# Designing an antibody Fv against an Enterobacterales transcriptional regulator

The target is a transcriptional regulator from Enterobacterales.

Target sequence: MNEKYLGLILHHSIYYLLGYLKVKAKMTIEIKAVKEAVSLLGGQSKLARKIGVTQGAVWKWVNGLKKISPENAVLIVEATNGAVQAHELRPDLPKVFPPPTEVDNE

Starting Fv, numbered sequentially along each chain: VH: QVQLVESGGNVVQPGRSLRLSCTASGFTLSDYSMHWVRQAPDKGLEWVAIIYALTGRKFYADSVKGRFTISRDNSKDTLYLQMNSLRAEDTAVYYCAKDSPPGRMNGGLSVWGQGTTVTVSS VL: DIQMTQSPSTLSASVGDRVTITCRASQSISNLLAWYQQKPGKAPKLLIYKGSSLHSGVPSRFSGSGSGTEFTLTISGLQPDDFATYYCQQSLLGFTFGQGTKVEIK

Here is the predicted structure of the unmutated complex.
């Protein structure tokens, strides 16, 4: 009786944790990517000016308070001349920004 | 099959204007960021301008900012450099060059034209 | 604002030699560095992009290494076709070329 309920509780808890860890990993990747873009361009204000947004918008991205729009992700790719890629900035959108394949020739 | 051909280079007096053209074949010009690069006689390479593929944003070297304008006509697969207020130091061979596809910009200029010569002298 | 300094300015070498050309950036440029070969009266040819990636059709005796501020082009087993001028170019902030390195017959 109690073993059956404990098994269901444990299975559900493990499943929920795995989902949480996947979401957290993607958020960590996208925050890391935008921080790299900021570092390469010499600061949040410089990135903001180069792509035509406010420094406050960049601050929200860096702190994980707002996702970068697909349009702004493309502008960051161009602003960094490809040092930071759109699939790194929005890993949650693989149909819009496919990651490169192992045999990715230009 | 991929090719760039520059034209419009000439001998002109200081203060005059020229427009250079660069015709692309074997690819769609608008899919790629495009550059102008110049080389003065017996000197190194100097980057001049870019037009970005996706946004159409334009950036210039400080030496030409305010005098030169990069543009393109995608219906003709042609890149332009409008050069105003020409100076003796603008004397060079001018190349157009193709960058990487959008979203995979890698900083390598993979295709170059053969160049067109601009001479600015009194 | 990124200055690119190549060394040496001129290099004398013999067929079969291992040749090394260095390019130094005034600040980190990540891996956004390309190498070009130019012969007199000809347009430059791309050799290496992203610091170490060999462009299609370039002989494997050419290799690139480095990241950040220090980059090296190496020609292993110099051939007669390799006597030319070599340029590096950064593409992170602007598109600045180095001043060039002329490789001459010893």
């Amino acid at each position: 009786m109690n073993e059956k309920y404990l098994g269901l509780i444990l299975h559900h808890s493990i499943y929920y944790l795995l989902g949480y860890l996947k979401v957290k990993a993607k958020m960590t990747i996208e925050i890391k990517a935008v921080k790299e873009a900021v570092s390469l361009l010499g600061g949040q204000s410089k990135l903001a000016r180069k792509i035509g947004v406010t420094q406050g918008a960049v601050w929200k991205w860096v702190n994980g308070l707002k996702k970068i729009s697909p349009e702004n992700a493309v502008l960051i790719v161009e602003a960094t001349n490809g040092a930071v890629q759109a699939h790194e900035l929005r890993p949650d959108l693989p149909k819009v920004f496919p990651p490169p394949t192992e045999v990715d020739n230009e | 099959q991929v090719q760039l051909v520059e034209s419009g280079g000439n001998v002109v007096q200081p203060g005059r204007s020229l427009r250079l053209s660069c015709t692309a074949s074997g690819f769609t010009l608008s899919d790629y960021s495009m550059h102008w690069v110049r080389q003065a006689p017996d000197k190194g390479l100097e980057w001049v301008a870019i037009i970005y593929a996706l946004t159409g944003r334009k950036f210039y070297a400080d030496s030409v900012k305010g005098r030169f304008t990069i543009s393109r006509d995608n219906s003709k697969d042609t890149l332009y450099l409008q050069m105003n207020s020409l100076r003796a130091e603008d004397t060079a061979v001018y190349y157009c060059a193709k960058d990487s596809p959008p979203g995979r910009m890698n900083g390598g200029l993979s295709v170059w034209g053969q160049g067109t010569t601009v001479t600015v002298s009194s | 604002d990124i200055q690119m300094t190549q060394s040496p300015s001129t290099l004398s070498a013999s067929v079969g030699d291992r040749v090394t050309i260095t390019c130094r950036a005034s600040q980190s440029i990540s891996n956004l560095l390309a190498w070009y070969q130019q012969k007199p009266g000809k347009a430059p040819k791309l050799l290496i992009y992203k610091g170490s990636s060999l462009h299609s059709g370039v002989p494997s005796r050419f290799s690139g290494s480095g990241s950040g501020t220090e980059f090296t082009l190496t020609i292993s087993g110099l051939q007669p076709d390799d006597f030319a001028t070599y340029y590096c170019q950064q593409s992170l902030l602007g598109f600045t070329f180095g001043q060039g390195t002329k490789v001459e017959i010893k």

All structures and binding outcomes here are computed predictions, not laboratory measurements.

## Round 1

What happens when the starting design takes heavy-chain Y52->D + light-chain G94->R, in CDR-H2 and CDR-L3?

Result: The pair is predicted to destabilize the complex greatly, so the starting design remains the parent. Heavy-chain Y52 originally rests against target E78 and hydrogen-bonds to target N81, while light-chain G94 only grazes N81. The variant cannot be placed reliably. Trading a ring for a negative charge beside E78 is plausibly costly, but the two mutations' effects cannot be separated.

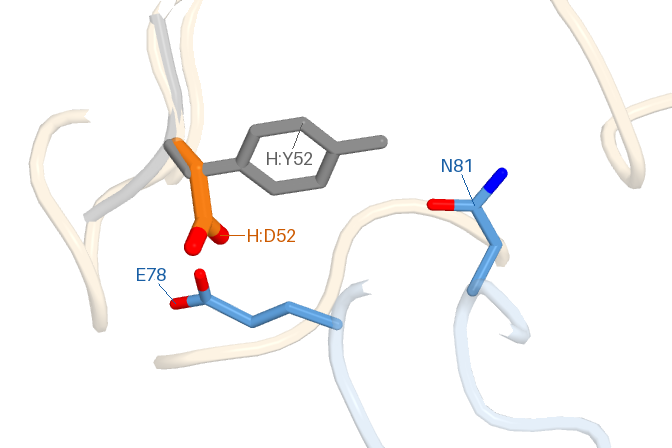
Heavy-chain Y52->D is laid onto the parent's pose near target E78 and N81, with the old side chain gray, the new one orange and target residues blue. The close-ups each come from a single predicted structure, whose polar contacts are dashed; the text follows the consensus of the predictions, so the two can differ.

## Round 2

How does light-chain G94->L, in CDR-L3, fare alone?

Result: It is predicted to destabilize the complex and is dropped. The glycine makes only glancing contact with target N81, and the leucine variant has no dependable pose. A bulky hydrophobic group may fit this loop poorly, though the contacts do not establish a cause.

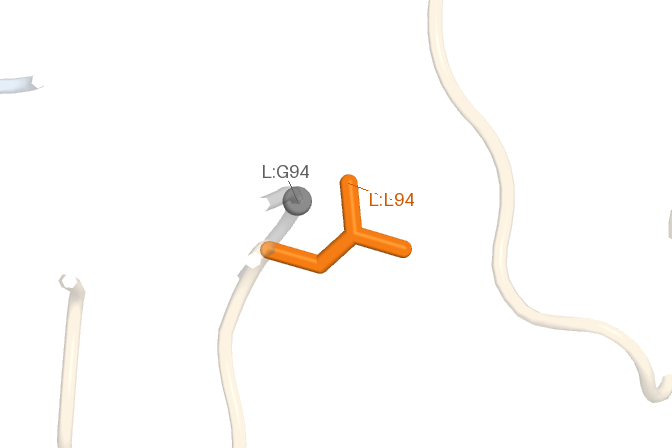
Light-chain G94->L is shown with no target residue near enough to draw.

## Round 3

What does heavy-chain T55->V do in CDR-H2?

Result: Valine is predicted to destabilize the complex, and the parent stays. The threonine hydrogen-bonds to target E78; with valine, the binding pose becomes uncertain. Valine is nearly the same size but has a methyl in place of the hydroxyl, which suggests that the hydrogen bond is what matters here.

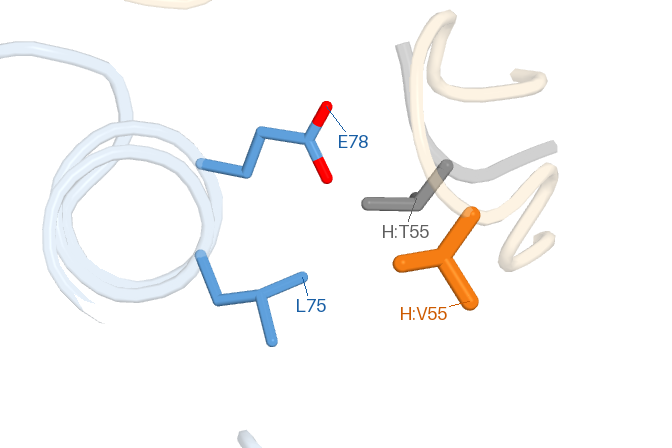
Heavy-chain T55->V appears beside target L75 and E78.

## Round 4

What follows from heavy-chain Y52->Q + M105->G, in CDR-H2 and CDR-H3?

Result: Together they are predicted to destabilize the complex, and neither is kept. In the parent, heavy-chain Y52 and M105 both contact target E78 and N81. The variant yields no trustworthy pose. Glutamine can hydrogen-bond but lacks a ring, and glycine has no side chain, so lost packing at either position could be responsible.

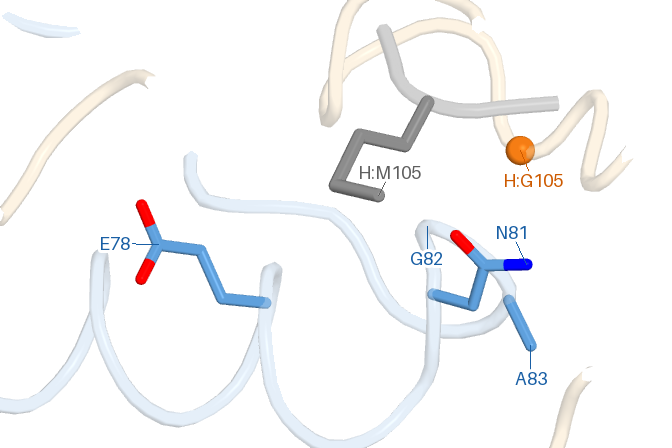
Heavy-chain M105->G is shown with target E78, N81, G82 and A83.

## Round 5

How does the complex respond to heavy-chain G103->R in CDR-H3?

Result: This mutation is predicted to stabilize the complex, and the variant becomes the parent. The glycine only brushes target V77 and Q85, and the arginine finds no consistent partner at this stage. Neighboring heavy-chain R104 even loses its salt bridge to target D104. The contacts therefore leave the gain unexplained.

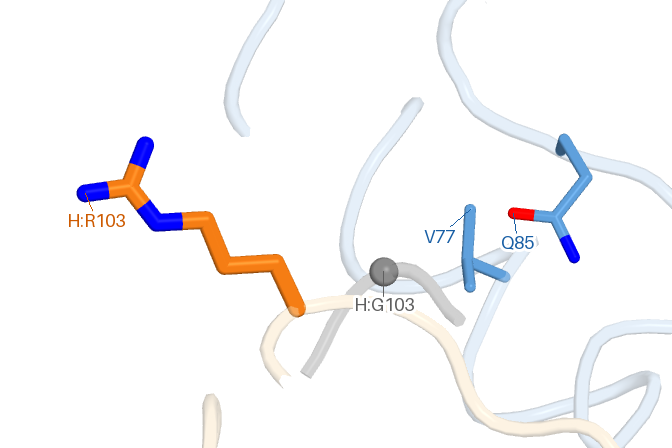
Heavy-chain G103->R is drawn near target V77 and Q85.

## Round 6

What is the effect of heavy-chain Y52->E in CDR-H2?

Result: A large destabilization is predicted, so the parent keeps its tyrosine. That residue lies against target E78 and hydrogen-bonds to target N81, whereas the glutamate variant cannot be positioned with confidence. Glutamate removes the aromatic surface and may also repel E78. With no accompanying mutation, the loss can be assigned to this position.

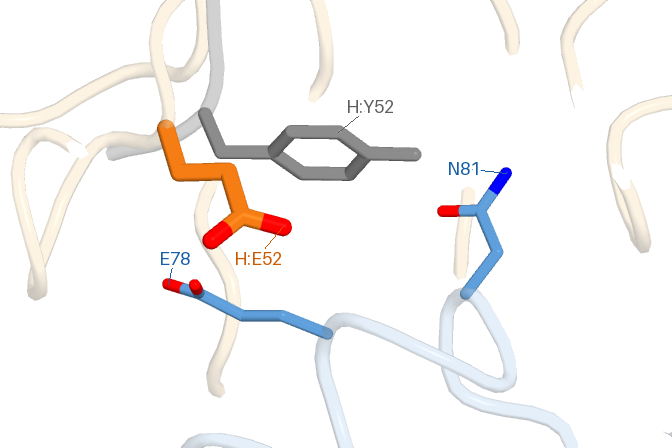
Heavy-chain Y52->E appears with target E78 and N81.

## Round 7

What comes of heavy-chain V111->P, at the end of CDR-H3?

Result: Predicted stability is about unchanged, and the parent stays. Neither valine nor proline holds a lasting contact with the target. Elsewhere, heavy-chain R103 gains a hydrogen bond to the backbone of target V96, a reminder that an added contact need not improve the overall prediction.

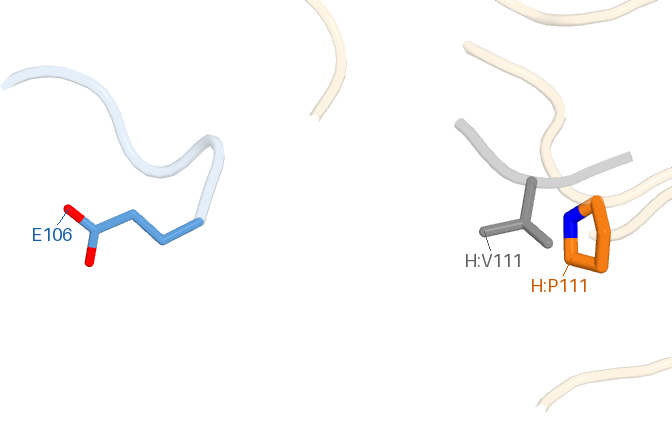
Heavy-chain V111->P is shown with target E106.

## Round 8

How does light-chain G94->D, in CDR-L3, compare with the parent?

Result: It is predicted to leave the complex about as stable as before and is not carried forward. The glycine's faint contact with target N81 disappears, and aspartate makes no regular contact of its own. Glycine thus seems dispensable here, and the loss in round 2 may reflect leucine's bulk or hydrophobicity, although the parents differ.

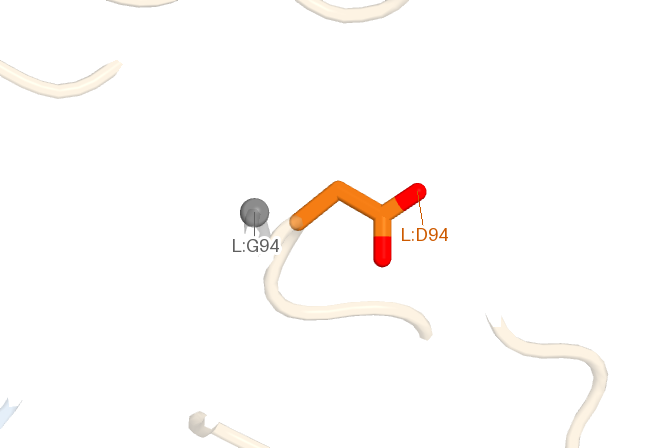
Light-chain G94->D is shown without target residues, as none lies close enough.

## Round 9

What happens with light-chain F95->W in CDR-L3?

Result: No appreciable change in stability is predicted, so phenylalanine stays. Both rings sit against target N81. The position apparently has room for a larger aromatic group, but tryptophan's extra surface reaches no new partner.

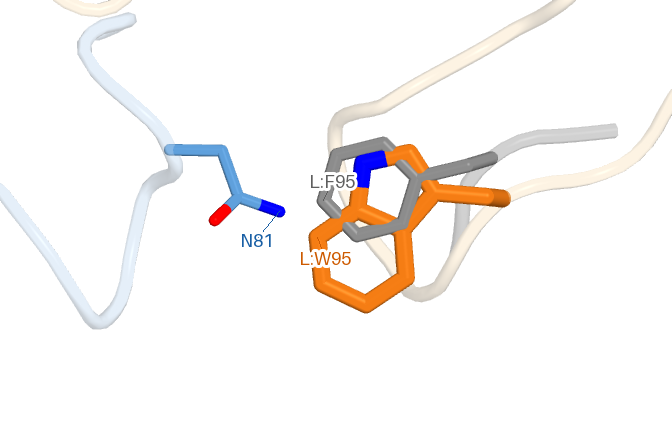
Light-chain F95->W is drawn beside target N81.

## Round 10

What do heavy-chain Y52->N + M105->S, in CDR-H2 and CDR-H3, do together?

Result: The combination is predicted to destabilize the complex and is discarded. Heavy-chain N52 still touches target E78 but lacks tyrosine's hydrogen bond to target N81. Heavy-chain S105 hydrogen-bonds to the backbone of target G82, replacing methionine's packing against E78 and N81.

The pose also shifts. Heavy-chain L54 gains contact with target V77 but loses its backbone hydrogen bond to E78. Heavy-chain R57 trades its bond to the target K50 backbone for a salt bridge with E78, which heavy-chain F59 now touches too. These new contacts seem not to compensate for the old ones, though neither mutation can be blamed alone.

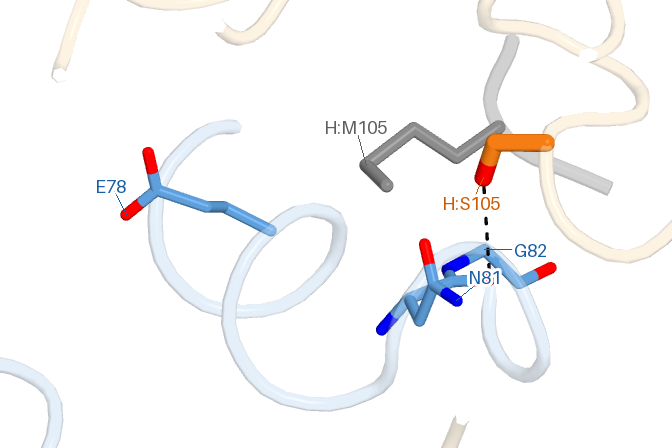
Heavy-chain M105->S appears with target E78, N81 and G82.

## Round 11

How does heavy-chain V111->I, in CDR-H3, affect the complex?

Result: The complex is predicted to be about equally stable, and valine is retained. Isoleucine, like valine, has no persistent target contact, while heavy-chain M105 loses its contact with target E78. Taken with the proline variant, this suggests that heavy-chain position 111 contributes little to recognition.

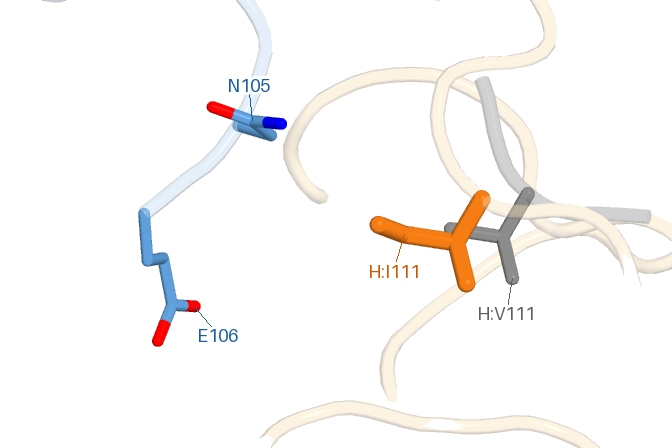
Heavy-chain V111->I is shown with target N105 and E106.

## Round 12

What does heavy-chain Y52->H bring to CDR-H2?

Result: Histidine is predicted to destabilize the complex and is not adopted. It preserves the contact with target E78 but not the hydrogen bond to target N81, and the backbone of heavy-chain L54 loses its bond to E78. Although histidine is both aromatic and polar, it may be too short to reach where tyrosine's hydroxyl does.

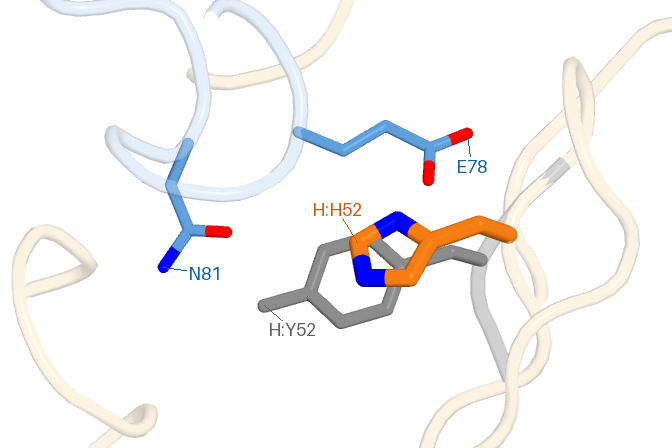
Heavy-chain Y52->H is drawn with target E78 and N81.

## Round 13

What is the outcome of heavy-chain Y52->F + P101->R, in CDR-H2 and CDR-H3?

Result: These mutations are predicted to destabilize the complex severely, and the parent stands. No reliable pose emerges. Phenylalanine keeps the ring that meets target E78 but lacks the hydroxyl for bonding to target N81. Heavy-chain P101 has no regular target contact, yet replacing a rigid proline could reshape its loop. Either mutation, or both, may account for the loss.

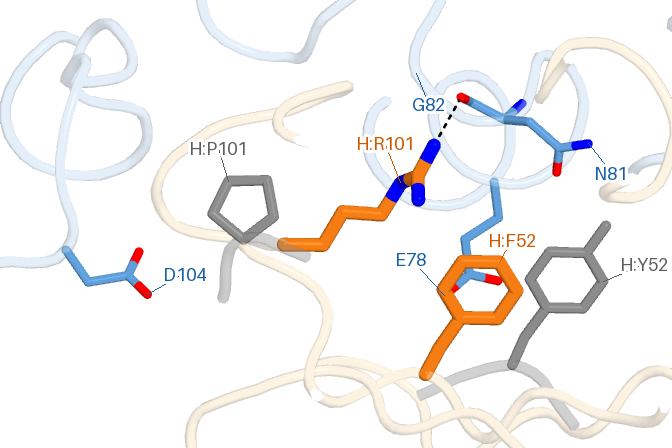
Heavy-chain Y52->F + P101->R are shown with target E78, N81, G82 and D104.

## Round 14

How does heavy-chain Y52->L fare in CDR-H2?

Result: Leucine is predicted to destabilize the complex greatly and is rejected. The parent's tyrosine engages target E78 and N81, while the variant has no clear placement. Leucine offers neither a flat ring nor a polar tip, so hydrophobic bulk alone appears insufficient against these polar residues.

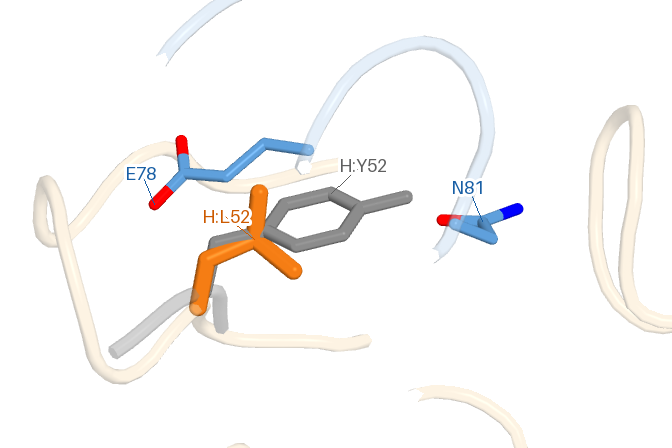
Heavy-chain Y52->L appears beside target E78 and N81.

## Round 15

What happens when CDR-H2 takes heavy-chain T55->S?

Result: Serine is predicted to stabilize the complex and joins heavy-chain R103 in the new parent. Before the mutation, threonine lies against target L75 and E78 and hydrogen-bonds to E78 through both backbone and side chain. Serine gives up that packing but keeps the bonds.

Nearby, heavy-chain Y52 gains contact with target K50, the heavy-chain A53 backbone bonds to E78, and heavy-chain R57 bonds to the backbone of target R49. Removing the methyl may let the loop settle more closely. This fits round 3, where keeping the methyl and losing the hydroxyl is unfavorable.

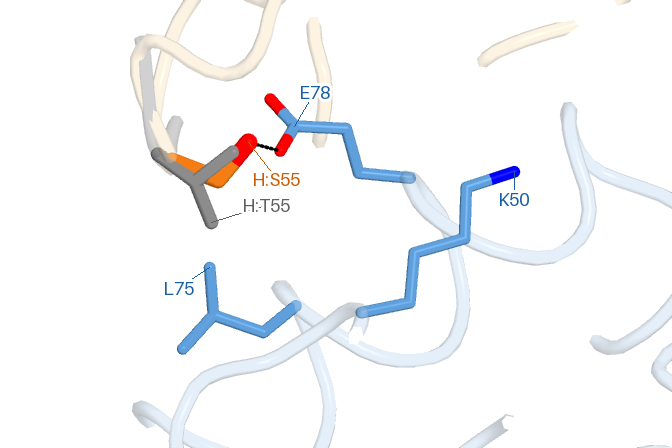
Heavy-chain T55->S is shown near target K50, L75 and E78, with the old binder laid onto the new pose.

## Round 16

What follows from light-chain L32->H + S53->T, in CDR-L1 and CDR-L2?

Result: The pair is predicted to stabilize the complex, and both mutations enter the parent. Light-chain L32 rests against target N81 and A83; histidine instead hydrogen-bonds to the N81 backbone and lies against target G82 and A83. Light-chain T53 just grazes target N105, where serine has no lasting contact. Heavy-chain R103 also gains contact with target F97.

A polar ring plausibly suits this target loop, because it can bond to backbone as leucine's side chain cannot. Neither mutation is tested alone, however, so the credit remains unassigned.

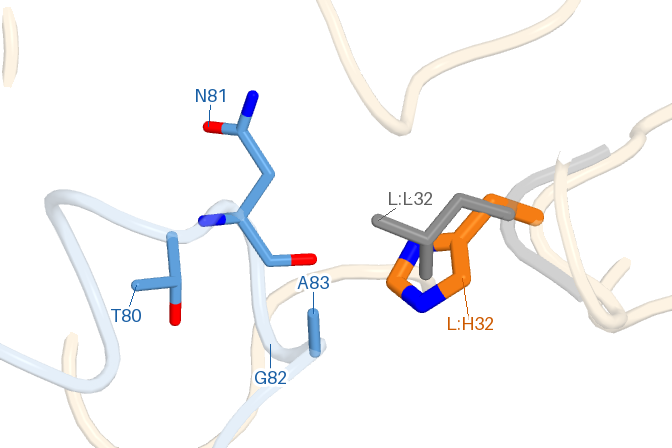
Light-chain L32->H is drawn with target T80, N81, G82 and A83.

## Round 17

What is the effect of heavy-chain Y52->M in CDR-H2?

Result: Methionine is predicted to destabilize the complex sharply, and the parent is kept. Here tyrosine hydrogen-bonds to target K50 and N81 and lies against target K50 and E78. Methionine retains only the E78 contact. Heavy-chain L54 gains packing with E78 but loses target L75, while heavy-chain P102 and R103 lose their contacts with target E78 and V74, respectively. A flexible, largely nonpolar side chain seems unable to support the surrounding interface as tyrosine does.

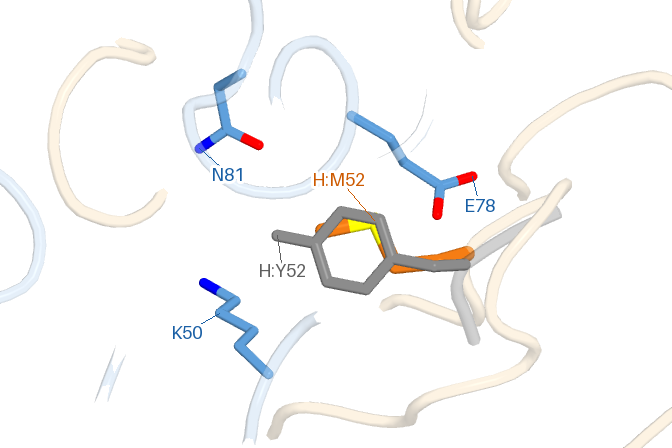
Heavy-chain Y52->M appears with target K50, E78 and N81.

## The final design

The best design is the parent established in round 16, carrying heavy-chain T55->S + G103->R and light-chain L32->H + S53->T. Its complex is predicted to be far more stable than that of the starting design, with moderate confidence in the modelled interface.

Final sequence: VH: QVQLVESGGNVVQPGRSLRLSCTASGFTLSDYSMHWVRQAPDKGLEWVAIIYALSGRKFYADSVKGRFTISRDNSKDTLYLQMNSLRAEDTAVYYCAKDSPPRRMNGGLSVWGQGTTVTVSS VL: DIQMTQSPSTLSASVGDRVTITCRASQSISNHLAWYQQKPGKAPKLLIYKGSTLHSGVPSRFSGSGSGTEFTLTISGLQPDDFATYYCQQSLLGFTFGQGTKVEIK

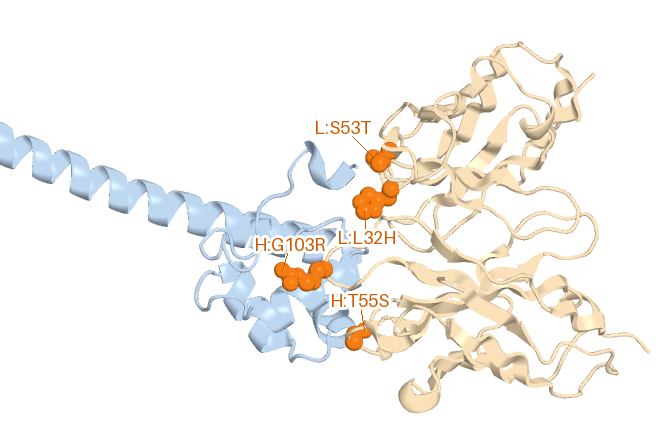
The whole final complex shows the target in pale blue and the binder in pale orange, with side chains that differ from the start as orange spheres.

## What this target wants from a binder

The predictions favor an interface centered on target E78, in a helix, and target N81, in the adjoining loop. Tyrosine at heavy-chain position 52 spans them, apparently using both ring and hydroxyl. E78 also accepts hydrogen bonds from the backbone of heavy-chain A53, L54 and S55, and a small hydroxyl-bearing side chain is preferred at position 55.

Around target N81, the favored design places heavy-chain M105, the light-chain S91 backbone and an aromatic ring at light-chain position 95, either phenylalanine or tryptophan. Light-chain H32 bonds to the same loop and is favored together with light-chain T53.

At the edges, heavy-chain L54 covers target V74 and L75, light-chain L92 and L93 cover target L40, and heavy-chain R57 bonds to the backbone of target R49 and K50; alternatives to these are untested. Arginine is favored over glycine at heavy-chain position 103, where it ultimately reaches target V74, V96 and F97.

The predictions argue against replacing heavy-chain Y52, especially with acidic or aliphatic residues, removing the hydroxyl at heavy-chain position 55, or putting leucine at light-chain position 94. Shortening heavy-chain M105 is suspect, but it is tested only alongside the loss of Y52.